Mutating a minibinder against SpoIIAA-like

Target, SpoIIAA-like from Stigmatella: METEWSFGPHSLSFEAPDTAKFVLRGPLEHAEMLAIRAQLEELRNRQGPLYLLGDVRQSTGYSLESRQAIGAEKERVPYTAVAFFGASFTMKTVSNMILRANSILGRSTGTQAVFMDTEEEARAWLAAQRAKSSSE

Starting minibinder: PTREEKLMEVSRLFFELMDVIEEILKKSKDPKVKKRARDAARNALAVFLANLDNLDFLIEQTKEDIAEMREVLAAQ

Co-folded model of the target and the binder:
């Protein structure tokens, strides 16, 4: 099974049994966002529930078109939880506003997301989310 | 104020707006009022995401939205 993908400057890798790690570099264009989401959907369909680890240390955010698509999104995401690490102040601020509004609107039911400083912290948090899902 | 300071202010106002909307959704028994509150949240997010290049506008627009939603909440 293929376990590594590239989407322009971005990459996605699968770490068995349930982890997808993505690395964003520079701006995330709308077509890239859709392609990454499609690959995550395929992984979730084959491997079951996914936990995402996002390295965003080199990310500069989302294009205008990508942001407009995020604001209009009504479908459930293809993962159970996501932990980002290394987000810029702007990216973290924008992302937290999106998460708060989506919670109010019921768009992210059951999905948890956090922003951590380091990969170690992000992985530890995901491990805790796995433990919670196992006891449900 | 710097761009970061303005973004912090937009964020603070946006969270205040969401808090007021959430309280409306908790207290109201009227489906029309609940729909109005959810529509306000959806619209505020859309306006924010489309206008990140004009933080002064976002500050003023979010203050207006807060005032409107506080009036709705007070009527509950």

All structures and effects on binding described here are computed predictions, not laboratory measurements.

Round 1. Our model suggests that p.Leu7Thr/p.Met18Asp/p.Asp19Trp/p.Ala50Val in the binder greatly hinders recognition of the target. On the binder's first helix, Thr7 trades target Thr90 for Phe89, Asp18 loses target Ala101, and Trp19 gives up a salt bridge to target Arg100. On the second helix, Val50 meets target Gln68 more fully. Lost nonpolar contact and charge pairing probably outweigh that gain. The starting design remains the incumbent.

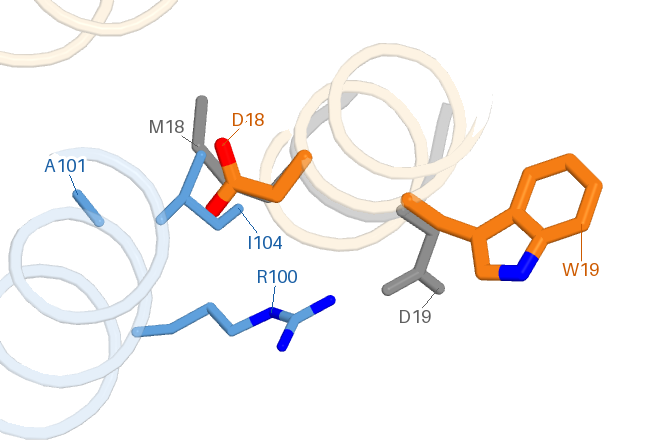
Mutations p.Met18Asp/p.Asp19Trp near target Arg100, Ala101 and Ile104, with old side chains gray, new ones orange and target residues blue. Here and below, any dashes link polar atoms that lie close in one sampled model; the text follows the consensus of the predictions, so the two can differ.

Round 2. It seems that p.Ser11Gly/p.Ala41Leu/p.Leu45Ile, placed in the incumbent, is unfavorable to predicted binding. Binder Leu41 reaches beyond target Leu105 to Ala101 and Ile104, but binder Phe14 loses Ala101. Binder Ile45 drops target Ile98, and Gly11 only grazes target Met97. Glycine and β-branched isoleucine may also suit these helices less well. Nothing is kept.

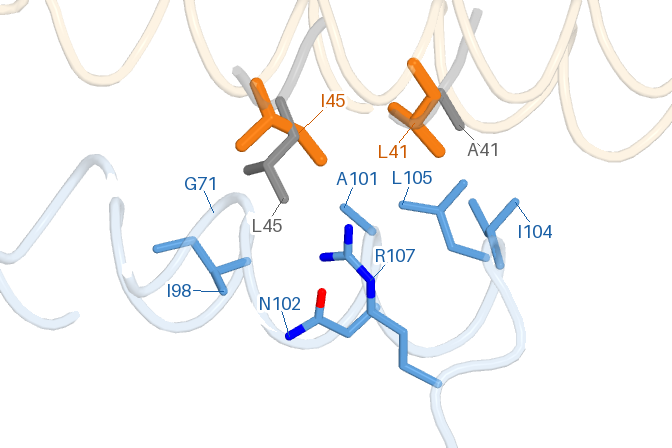
Mutations p.Ala41Leu/p.Leu45Ile with target Ile98, Ala101, Ile104 and Leu105.

Round 3. The p.Phe15Arg/p.Asp19Asn/p.Glu22Asp/p.Phe48Leu variant is expected to keep roughly the incumbent's affinity. Binder position 15 lets go of target Asn96, Met97 and Arg100, yet Arg100 still has a hydrogen bond from binder Asn19 and a salt bridge from Asp22. Binder Leu48 loses target Val94 but holds Met97, where binder Val10 joins it. Neither phenylalanine appears essential. The incumbent stays.

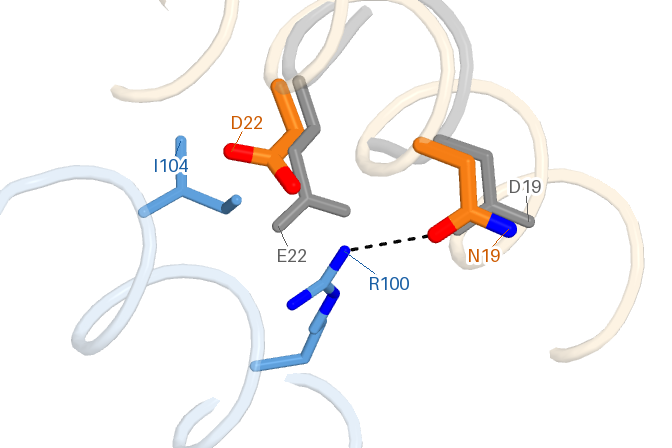
Mutations p.Asp19Asn/p.Glu22Asp beside target Arg100 and Ile104.

Round 4. The p.Phe15Met/p.Phe48Leu/p.Ala74Lys variant is modelled as about as good a binder as the incumbent. Binder Met15 covers target Asn96, Met97 and Arg100 as the ring does, so a flexible nonpolar chain seems sufficient. Binder Leu48 again loses target Val94 while Val10 gains target Met97. Position 74, on the binder's third helix, has no stable target contact either way. These mutations are set aside.

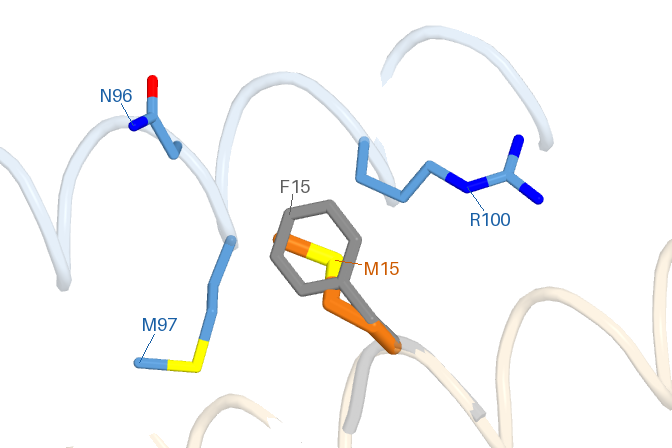
Mutation p.Phe15Met with target Asn96, Met97 and Arg100.

Round 5. According to the structural model, p.Phe14Leu/p.Glu22Phe/p.Leu45Thr/p.Leu49Phe sharply decreases binding. The variant cannot be placed reliably on the target, so its contacts offer no explanation. In the incumbent, binder Phe14, Leu45 and Leu49 together cover target Met97, Ile98 and Ala101, and Glu22 pairs with target Arg100. Disturbing them all at once may be too much. The incumbent stands.

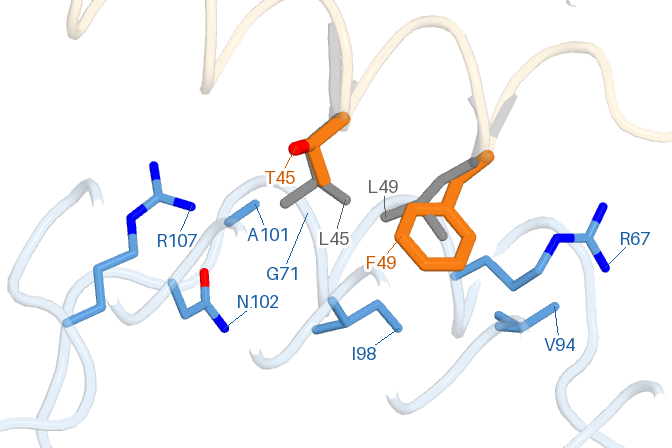
Mutations p.Leu45Thr/p.Leu49Phe, overlaid on the incumbent's pose, with target Arg67, Ile98 and Ala101.

Round 6. The p.Met18Phe/p.Glu22Phe/p.Leu45Ile/p.Ala50Leu variant shows reduced predicted binding. Binder Phe18 and Ile45 retain their predecessors' partners, and Leu50 settles against target Gln68. Binder Phe22 still touches target Ile104 but cannot form the salt bridge to Arg100. That is the clearest loss and a plausible cause, although it is not tested alone. The variant is dropped.

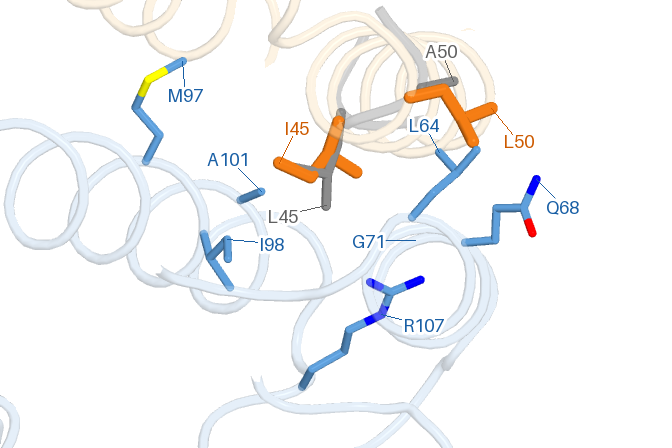
Mutations p.Leu45Ile/p.Ala50Leu near target Leu64, Gln68, Ile98 and Ala101.

Round 7. Our model suggests that p.Leu7Arg/p.Phe14Leu/p.Leu25Gly/p.Leu49Ile severely hinders recognition. Binder Arg7 loses target Thr93 and only brushes Thr90, while binder Glu4 leaves target Phe89. Binder Leu14, Gly25 and Ile49 give up target Ala101, a faint touch on Ile104, and Ile98, respectively. New contacts with target Met97 and Ile104 apparently cannot offset thinner packing along both binder helices. The incumbent is unchanged.

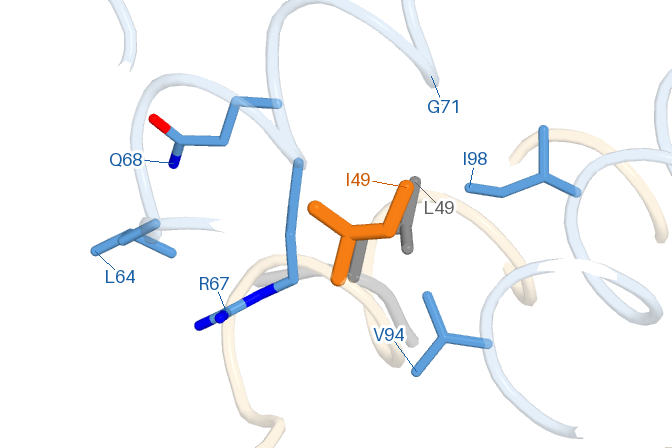
Mutation p.Leu49Ile with target Arg67, Val94 and Ile98.

Round 8. It seems that p.Glu4Lys/p.Arg12Lys/p.Arg42Asn/p.Phe48Met, placed in the incumbent, is favorable to predicted binding. Binder Arg42 sits near the like charge of target Arg107, whereas Asn42 hydrogen-bonds to it and still touches target Leu105. Relief of that repulsion is a likely reason, though no variant isolates it. Binder Lys4 stays on target Phe89, and position 12 remains out of contact. Binder Met48 keeps target Met97 but not Val94, and binder Val10 gains Met97. This variant becomes the incumbent.

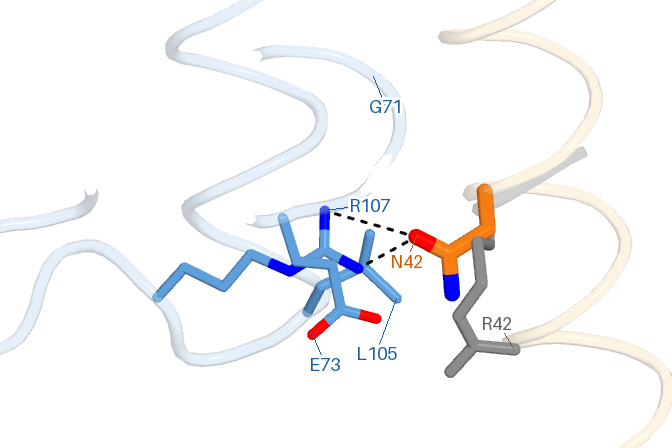
Mutation p.Arg42Asn beside target Leu105 and Arg107.

Round 9. The p.Leu7Glu/p.Met8Gln/p.Leu25Tyr/p.Ala41Ser variant is expected to lose affinity. Binder Glu7 hydrogen-bonds to target Thr90 but abandons Phe89 and Thr93. Binder Gln8 and Ser41 keep target Phe89 and Leu105, respectively, now offering polar groups to nonpolar partners, and binder Tyr25 finds no lasting contact. The hydrogen bond probably does not repay the lost hydrophobic cover. Nothing carries forward.

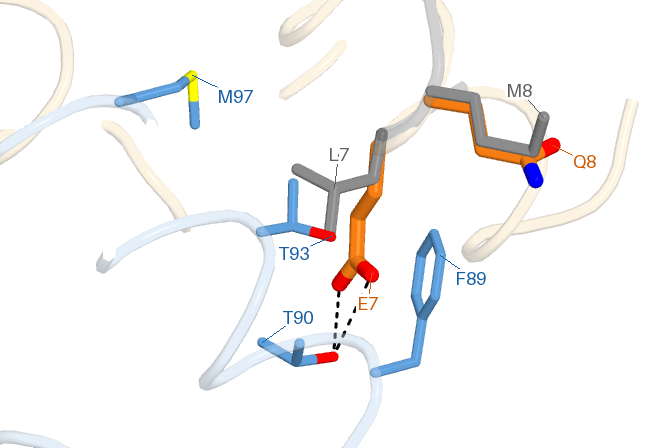
Mutations p.Leu7Glu/p.Met8Gln with target Phe89, Thr90 and Thr93.

Round 10. The p.Lys4Leu/p.Met8Tyr/p.Phe15Gln/p.Met18Phe variant is predicted to bind about as well as the incumbent. Binder Tyr8 holds target Phe89, and Phe18 holds target Arg100, Ala101 and Ile104, suggesting that rings can replace these methionines. Binder Leu4 only skims target Phe89 and Thr90, Gln15 hardly reaches target Arg100, and binder Arg38 loses target Leu105, all at little apparent net cost. The incumbent is retained.

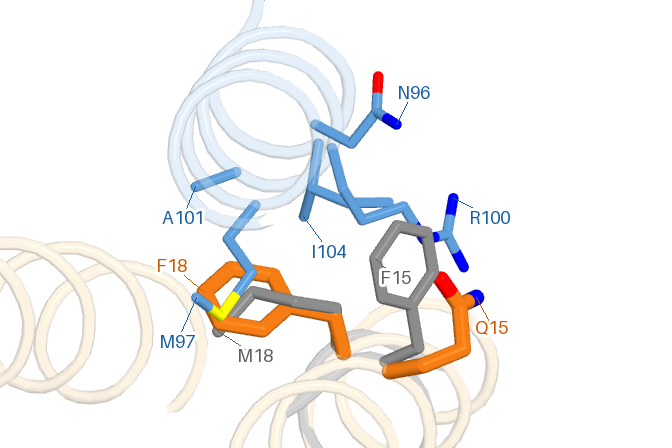
Mutations p.Phe15Gln/p.Met18Phe near target Met97, Arg100, Ala101 and Ile104.

Round 11. According to the structural model, p.Lys4Leu/p.Phe14Tyr/p.Leu45Lys/p.Leu49Gly leaves binding essentially unaffected. Binder Gly49 sheds side-chain contact with target Arg67, Ile70 and Ile98 but keeps its backbone hydrogen bond to Arg67, which gains a salt bridge from binder Asp53. Binder Lys45 preserves leucine's packing and hydrogen-bonds to target Asn102 and the Glu73 backbone, though it approaches positively charged Arg107. Binder Tyr14 bonds to the backbone of target Met97, and Leu4 rests on target Phe89. Polar gains may balance the losses, and the incumbent stays.

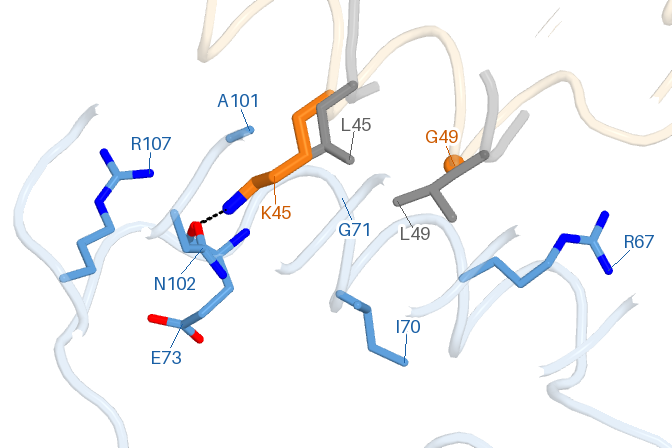
Mutations p.Leu45Lys/p.Leu49Gly with target Arg67, Glu73, Asn102 and Arg107.

Round 12. The p.Lys4Ile/p.Ser11Tyr/p.Glu22Trp/p.Leu52Asp variant shows reduced computed binding. Binder Ile4 keeps target Phe89 and Tyr11 adds target Thr93, but Trp22 forfeits the salt bridge to target Arg100. In the binder loop after the second helix, Asp52 leaves target Arg67 and Val94, and nearby binder Leu49 loses target Ile70. Either the missing charge pair or the lost loop contact could be responsible. The mutations are discarded.

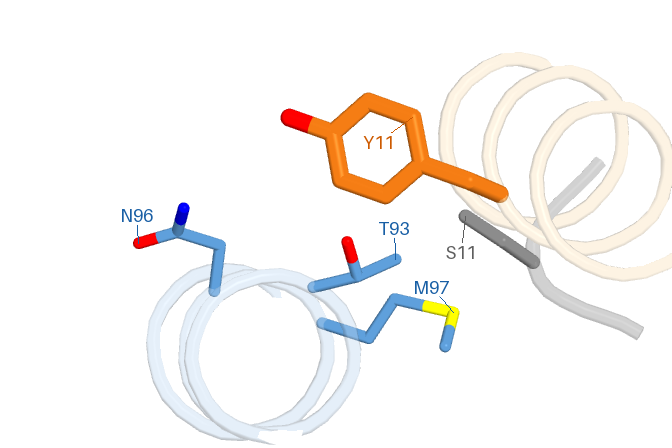
Mutation p.Ser11Tyr beside target Thr93, Asn96 and Met97.

Round 13. Our model suggests that p.Val20Ile/p.Leu45Phe/p.Ala46Arg enhances recognition of the target. Binder Phe45 keeps target Gly71, Ile98 and Ala101 and extends to Ile70. Where alanine has no stable contact, binder Arg46 lies along target Gly71 and Ala72 and hydrogen-bonds to the Gly71 backbone. Binder Ile20 stays off the interface, while Met18 loses target Ala101 and binder Arg38 loses target Leu105. Fuller coverage around target Gly71 probably explains the gain, though the mutations' shares cannot be separated. All three enter the incumbent.

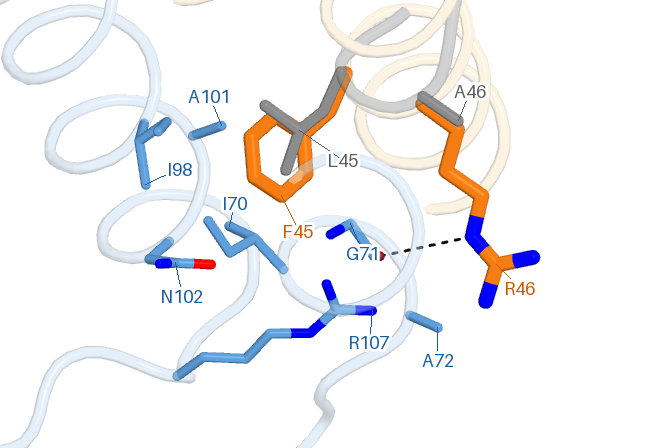
Mutations p.Leu45Phe/p.Ala46Arg with target Ile70, Gly71, Ala72 and Ile98.

Round 14. It seems that p.Ala41Phe/p.Asn42Leu/p.Leu52Glu, placed in the incumbent, is highly unfavorable to predicted binding. Binder Phe41 adds target Ala101 and Ile104, but binder Phe14 loses Ala101, as in round 2, which suggests crowding. Binder Leu42 cannot hydrogen-bond to target Arg107, and binder Arg46 now lies near that like charge. Binder Glu52 gains a salt bridge to target Arg67 while losing Val94. The incumbent stands.

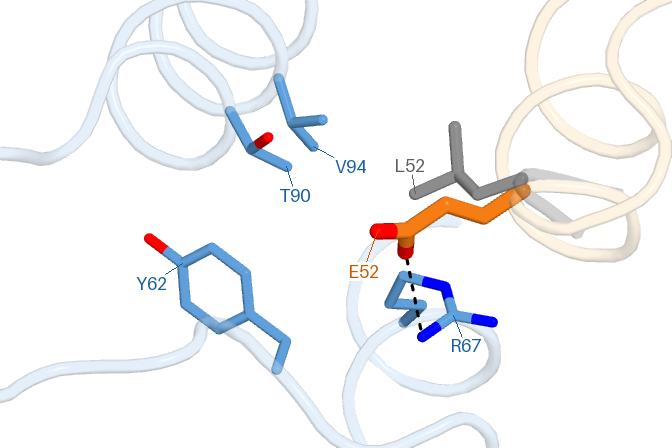
Mutation p.Leu52Glu near target Arg67 and Val94.

Round 15. The p.Phe15Arg/p.Glu22Met/p.Phe45Arg/p.Arg46Ser variant is expected to lose a great deal of affinity. No trustworthy complex emerges, so only the old contacts offer clues. The binder gives up the acid paired with target Arg100, the ring against target Ile70 and Ile98, and the side chain bonded to target Gly71. Binder Arg15 and a positive charge at 45 are tolerated in rounds 3 and 11, so neither is an obvious sole cause. Nothing is kept.

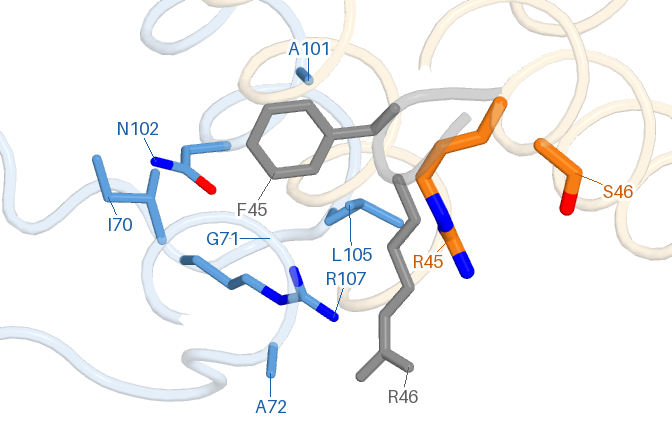
Mutations p.Phe45Arg/p.Arg46Ser, overlaid on the incumbent's pose, with target Ile70, Gly71 and Arg107.

Round 16. The p.Phe15Asp/p.Met18Arg/p.Ile21Leu/p.Leu49Glu variant is modelled as a far worse binder than the incumbent. Its placement is too uncertain to yield contacts. Charges replace binder side chains that cover target Met97, Ile104, Ile70 and Ile98, and binder Arg18 would face target Arg100, so buried charge and repulsion are plausible causes. Binder Ile21, which only grazes target Ile104, changes conservatively. The incumbent remains.

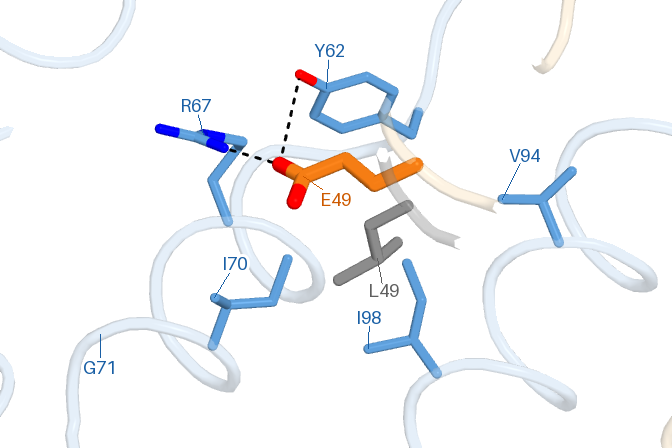
Mutation p.Leu49Glu with target Arg67, Ile70 and Ile98.

The best design is the round 13 variant, which carries p.Glu4Lys/p.Arg12Lys/p.Val20Ile/p.Arg42Asn/p.Leu45Phe/p.Ala46Arg/p.Phe48Met. It is predicted to bind far better than the starting design, with a confidently modelled interface.

Final sequence: PTRKEKLMEVSKLFFELMDIIEEILKKSKDPKVKKRARDAANNAFRVMLANLDNLDFLIEQTKEDIAEMREVLAAQ

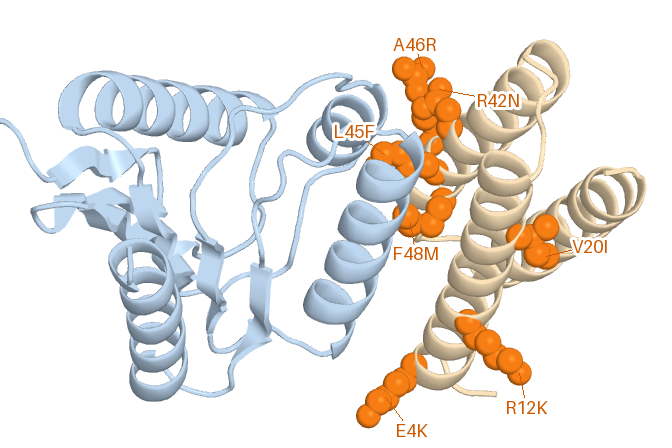
The whole final complex, with the target pale blue, the binder pale orange and side chains that differ from the start as orange spheres.

The predictions favor a nonpolar face across the binder's first two helices, edged with polar partners for the target's arginines. Because mutations arrive in groups, each positional preference is an inference. On the first helix, binder Leu7 suits target Phe89, Thr90 and Thr93, an aromatic residue at 14 suits target Met97, and a large nonpolar residue at 18 suits target Ile104. Target Arg100 favors an acid at binder position 22, supported by aspartate or asparagine at 19.

On the binder's second helix, the predictions favor neutral, polar Asn42 beside target Arg107, Phe45 spanning target Ile70 and Ile98, and Arg46 reaching the backbone of target Gly71. Binder Leu49 and the loop's Leu52 complete the cover of target Arg67, Val94 and Ile98, although glycine at 49 is tolerated alongside new polar contacts. Binder positions 4, 8, 15 and 48 accept some variety.

The binder changes to avoid are those that accompany weaker predicted binding: polar or charged residues at 7, charge at 18, loss of the acid at 22, replacement of Ala41 or Ala50, β-branched residues at 45, and acids at 49 or 52. Arginine at binder position 42 also appears less suitable, because it brings a positive charge close to target Arg107.